Client: My target is a JAB domain-containing protein from Polyangium: MTCSADVAAWAHPRLGHLAHEEMHIIALSGQNEFRGARMIARGGLHALAVRTSDILRAALELAASGFVLVHNHPGGDHNPSLEDVKLTVRVQGIADLIGMPLVDHIIVTASGRFSSFVVDEWVRRATQEQ

The starting design is an 80-residue minibinder: SSNILEAFRDLNEDMDEFDKSEKRKIMKIMEKQIAALKELKDESKNNPKGSEEFQKELDTVIDILEFLVSKFRKSVEAQN

Folding the sequences together gives this model.
Amino acid sequence: MTCSADVAAWAHPRLGHLAHEEMHIIALSGQNEFRGARMIARGGLHALAVRTSDILRAALELAASGFVLVHNHPGGDHNPSLEDVKLTVRVQGIADLIGMPLVDHIIVTASGRFSSFVVDEWVRRATQEQ
Amino acid sequence: SSNILEAFRDLNEDMDEFDKSEKRKIMKIMEKQIAALKELKDESKNNPKGSEEFQKELDTVIDILEFLVSKFRKSVEAQN
């Protein structure tokens, strides 16, 4: 998996049409090779309850050198919520400190539209839209 | 640097959410990061245009990681 579109293509058939939100982690090798994936959170139609420790635990269990987060929005809006941005920034900080990078966070939808934390610059856009 | 301090605080506060085996894995990852940063610091000393600010920033991150490793180690030992 080498780009956001690769992750979205993996996630869309698995998550895109779900009626509830699910968050999965994709573990990567030091060469960005797929090592495995795991569901780390499953929520109701409106929100996921996930903690950074749950994310890190799953990454450790999969022996990740780096990882990607992916989840769906059942309502069809591929844009991140403010809470999506806050969670991602917090996880990124811890991941960077310990040297196990969060490579990206991808949101998928039923239509196939997706958003990437990195490519779609979630932090910058959130700051500018306020 | 403020991002590093927030990450430190978060990891420090979440330490007890990990079991003994997980703490050991986190320690090993942090130890590898420390070694990598020390190597980078040594390489920067061989560059005549190396920044003292950059080296001080590396020292700060290394100190934080060494503190966390020590704290995780004590937590693991307390569980024996």

What does the site look like?

Consultant: It is mostly helical. The target's L56, L60, I94, L97 and I98 form a hydrophobic patch, bordered by polar T52 and S53 and charged R51, R57, E61 and R90. Three binder helices meet it. All structures and outcomes here are predicted, not measured.

Client: What happens with E22→Y and Q33→T, both in binder helix 2?

Consultant: They are expected to hurt badly. E22 forms a salt bridge with the target's R57, and Q33 rests against its I98 and G99. The variant has no reliable placement. Lost charge or shorter reach could be responsible, but the pair doesn't separate them.

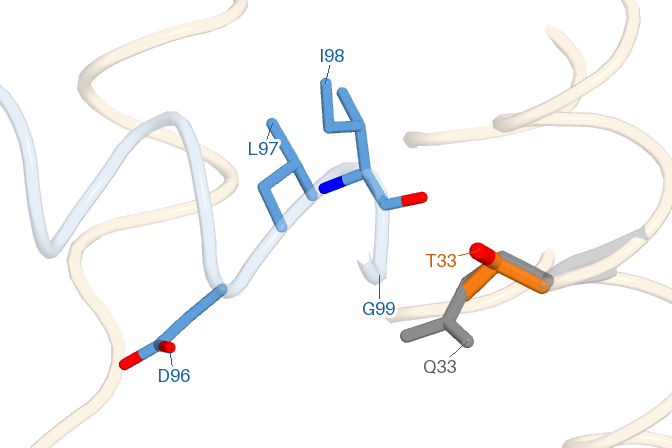
Q33→T overlaid on the earlier pose, with the old side chain gray, the new one orange and target residues D96 to G99 blue. These views use one predicted model apiece and draw its polar contacts as dashes; the text counts only contacts that most of the models share.

Client: And F8→W in helix 1, with F18→Y in the following loop?

Consultant: That variant is far inferior by the score. F8 only grazes the target's L97, while F18 lies against its S53 and L56. With a larger ring at one position and an added hydroxyl at the other, the docking becomes uncertain. Either swap could be the cause.

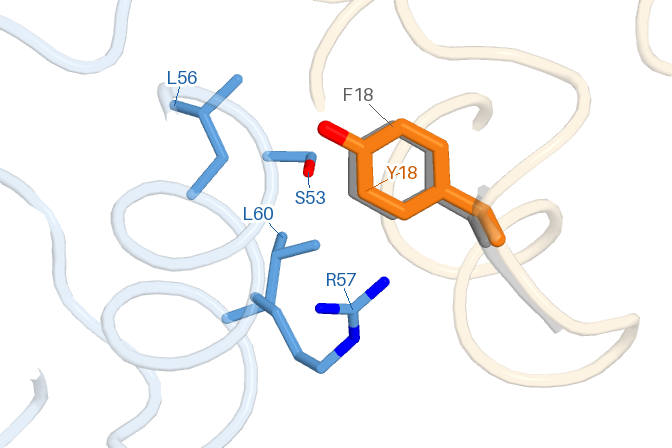
F18→Y overlaid on the earlier pose, near target S53, L56, R57 and L60.

Client: What about F18→M with L68→R in helix 3?

Consultant: This pair is expected to hurt a great deal. A flexible chain replaces the ring against target S53 and L56, and a charge replaces a leucine that brushes target L97. Both could disturb hydrophobic packing, though no dependable pose emerges to show it.

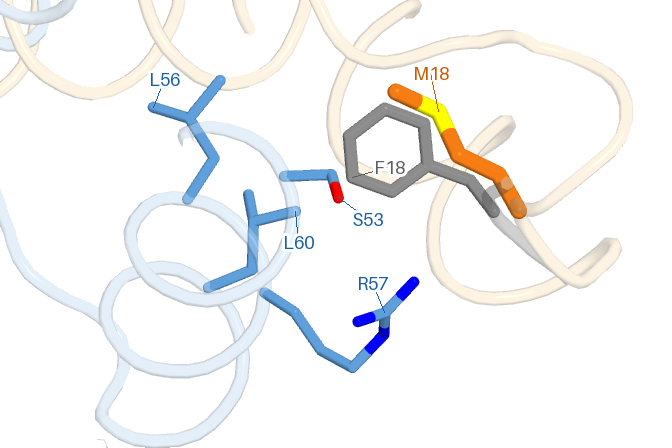
F18→M overlaid on the earlier pose, near target S53, L56, R57 and L60.

Client: How does I26→L in helix 2 fare?

Consultant: It is expected to help, and this variant becomes the current lead. Both side chains sit against the target's L60, so the contacts don't explain the gain. Leucine generally suits helices better than isoleucine, which may contribute.

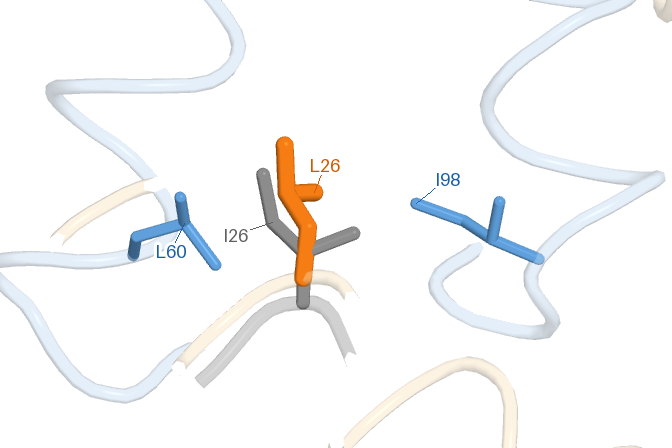
I26→L beside target L60 and I98.

Client: Suppose that lead takes I29→A in helix 2 and L68→S.

Consultant: By the score, the result is far inferior. I29 nestles against the target's I98, which alanine hardly reaches, and serine loses L68's light touch on target L97. Thinner cover over the hydrophobic patch is the likely cost, though each swap's share is unknown.

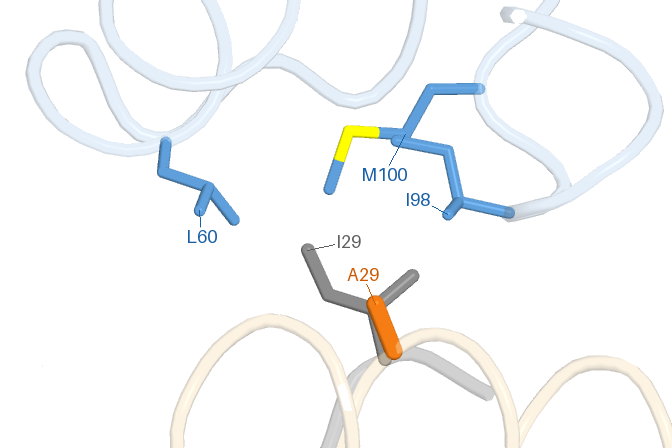
I29→A among target L60, I98 and M100.

Client: What of A7→L in helix 1, together with L26→W?

Consultant: They are expected to hurt severely. A7 fits against the target's G93, I94 and L97, and L26 against its L60. Both swaps add bulk, and the binder no longer settles into a clear position. Crowding at either spot is plausible.

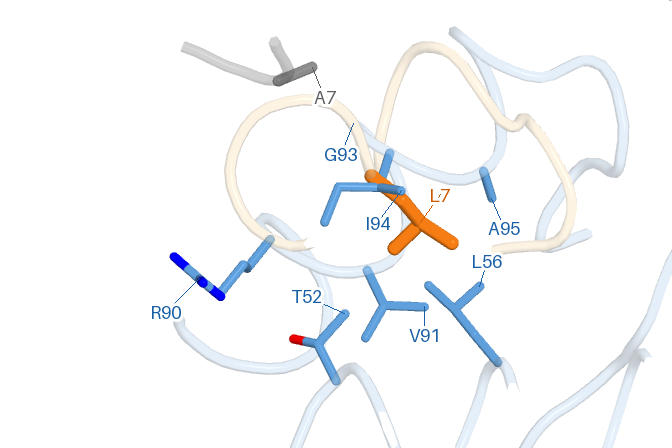
A7→L overlaid on the earlier pose, with target residues including R90, G93 and I94.

Client: And E17→N, in helix 1?

Consultant: It is about level by the score, so the current lead keeps E17. Asparagine retains the hydrogen bond to target S53 and the backbone hydrogen bond to target R57, but gives up packing against S53 and the salt bridge to target R51. That bridge appears dispensable.

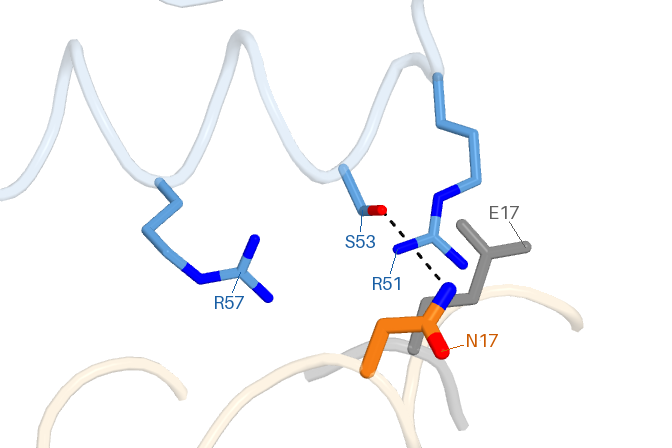
E17→N beside target R51, S53 and R57.

Client: What does Q33→L do by itself?

Consultant: It is expected to hurt greatly. Glutamine lies against the target's I98 and G99, where a helix gives way to a loop. Leucine is similar in size yet yields no trustworthy pose, suggesting that glutamine's polar tip or its shape matters.

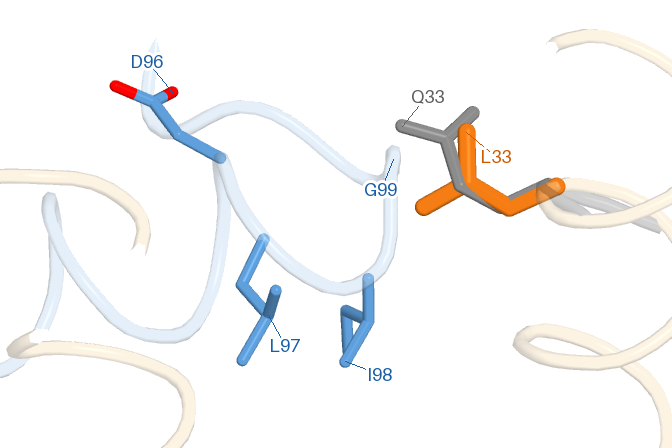
Q33→L overlaid on the earlier pose, near target D96 to G99.

Client: How about L65→A in helix 3?

Consultant: The variant is far inferior by the score. L65 presses against the target's L97, and with alanine the binder's placement is unresolved. The leucine probably helps enclose L97, and may also brace the binder's own helices.

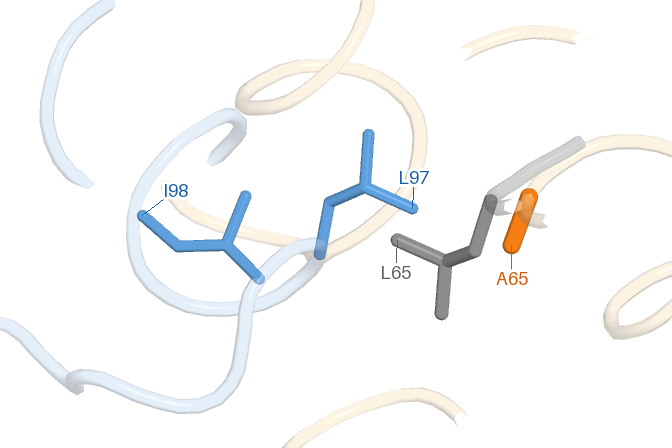
L65→A overlaid on the earlier pose, near target L97 and I98.

Client: What about D10→Y and D14→Y, both in helix 1?

Consultant: Together they are expected to hurt heavily. D10 forms a salt bridge with target R90 and leans on target I94. D14, which bonded to target T52 and R90 at the start, only skims T52 in the current lead. The variant can't be placed reliably, perhaps because two bulky rings replace negative charges near an arginine.

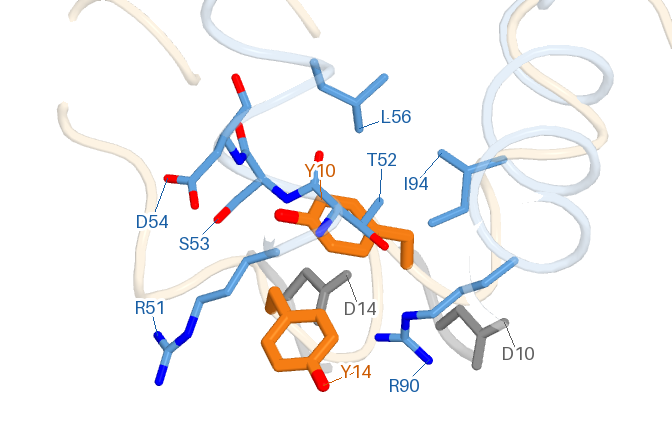
D10→Y and D14→Y overlaid on the earlier pose, with target residues including T52, R90 and I94.

Client: And D14→N paired with E17→D?

Consultant: This variant is superior by the score, so both swaps join L26 in the current lead. N14 has no lasting target contact. D17 loses the bridge to target R51 but keeps the packing against S53 and the hydrogen bonds to S53 and R57. Meanwhile, the binder's D10 gains a hydrogen bond to target T52. Helix 1 may sit more snugly, but neither swap can take the credit alone.

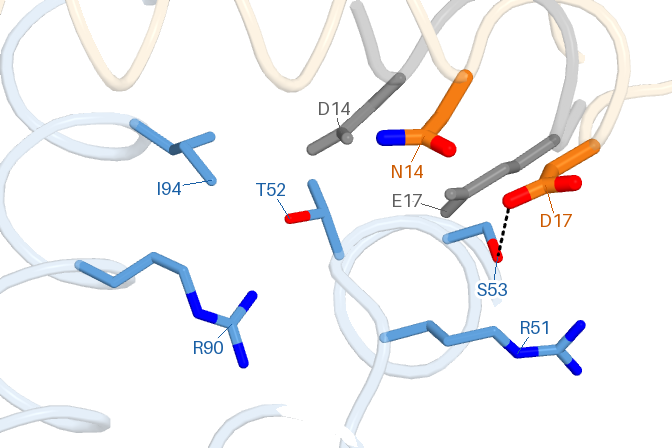
D14→N and E17→D near target R51, T52, S53, R90 and I94.

Client: From there, what does L11→A in helix 1 do?

Consultant: It is expected to hurt sharply. L11 makes only glancing contact with the target's T52, L56, L97 and I98, yet alanine leaves the docking in doubt. Such light contacts hardly explain that. Leucine may fill space between the binder's core and the interface.

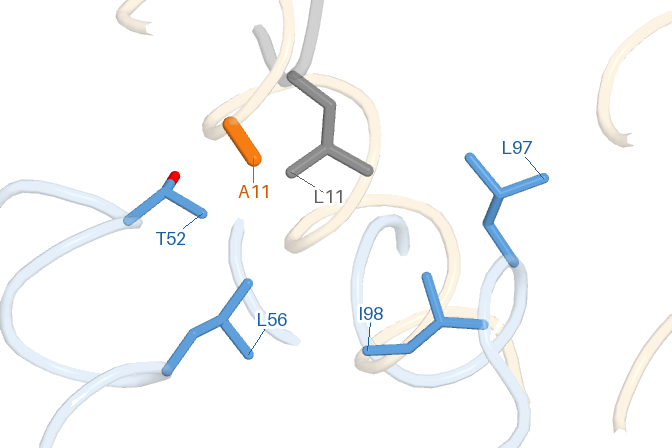
L11→A overlaid on the earlier pose, near target T52, L56, L97 and I98.

Client: What if L65→A is made in this lead?

Consultant: Again it is far inferior by the score. Trimming the side chain that meets target L97 leaves no convincing pose, so the need for bulk here seems to persist despite the helix 1 changes.

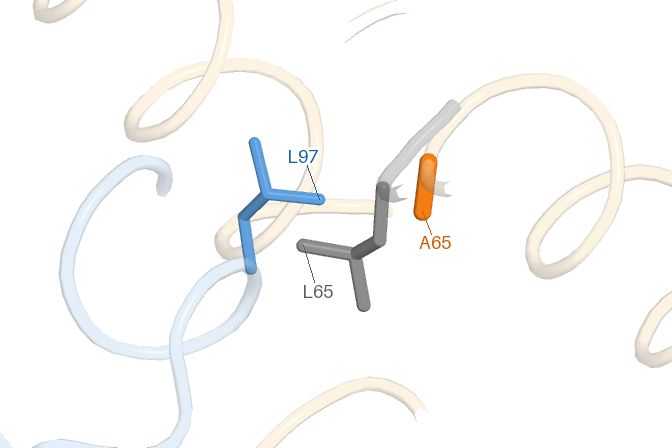
L65→A overlaid on the earlier pose, beside target L97.

Client: How do S1→M, at the binder's N terminus, and E22→D fare?

Consultant: They are expected to hurt. Neither residue at position 1 holds a target contact. E22 lies along the target's R57 and L60 and pairs with R57's charge, whereas aspartate keeps only L60. It also escapes the like charge of target E61, but losing R57 probably outweighs that, although the swap isn't isolated.

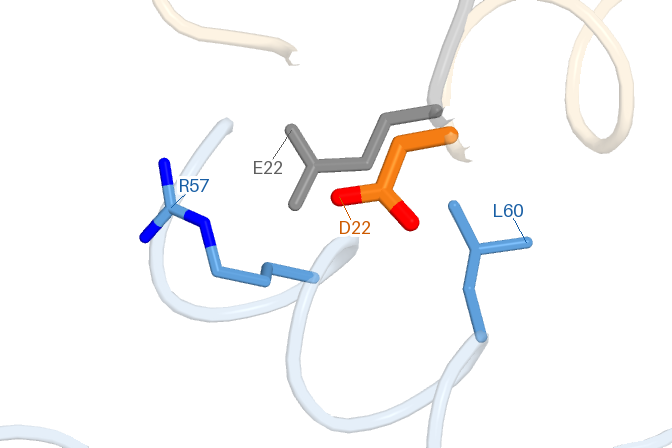
E22→D beside target R57 and L60.

Client: What about M30→R in helix 2?

Consultant: By the score, it is far inferior. M30 sits against the target's I98, and with arginine no clear arrangement is predicted. The likely problem is burying a charge against a hydrophobic surface.

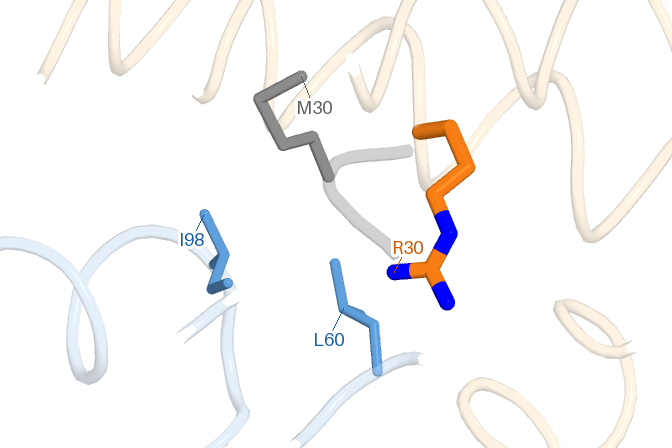
M30→R near target L60 and I98.

Client: And Q33→L on the current lead?

Consultant: It is expected to hurt badly here too. In this lead, Q33 hydrogen-bonds to the backbone of target D96 and L97, besides touching I98 and G99. Leucine's side chain cannot make those bonds, which may be why the pose is again uncertain.

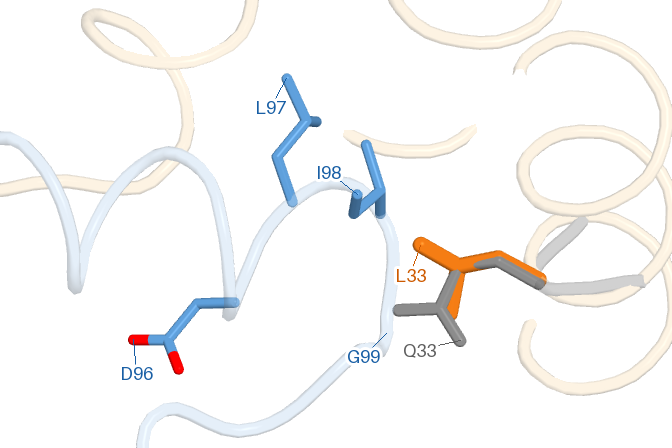
Q33→L overlaid on the earlier pose, beside target D96, L97, I98 and G99.

Client: Which design comes out best overall?

Consultant: The one carrying I26→L, D14→N and E17→D. It is far superior to the start by the score, and its interface is predicted with confidence. Its sequence is: SSNILEAFRDLNENMDDFDKSEKRKLMKIMEKQIAALKELKDESKNNPKGSEEFQKELDTVIDILEFLVSKFRKSVEAQN

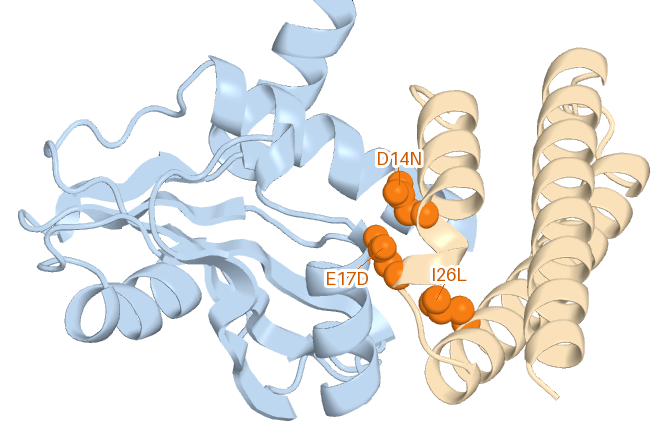
The whole final complex, with the target pale blue, the binder pale orange and side chains that differ from the start as orange spheres.

Client: So what does this target want from a binder?

Consultant: The predictions favor close hydrophobic cover of its central patch. The binder's I4, A7, I64 and L65 surround target L97, while I29 and M30 meet target I98. F18 covers target L56, and leucine is preferred to isoleucine at binder position 26, against target L60. The binder's L11 is worth keeping despite its light contacts.

Around the rim, they favor polar side chains of suitable reach: binder D10 for target R90 and T52, E22 for target R57, and Q33 for the backbone of target D96 and L97. Binder position 17 seems to need a hydrogen bond to target S53 more than a bridge to R51, with D17 alongside N14 the best combination seen.

They disfavor trimming binder L11 or L65 to alanine, putting arginine at 30, or putting leucine at 33. Less certainly, because those swaps come in pairs, they argue against enlarging positions 7 and 26, shortening 22 or 29, replacing F18, or placing aromatic rings at 10 and 14.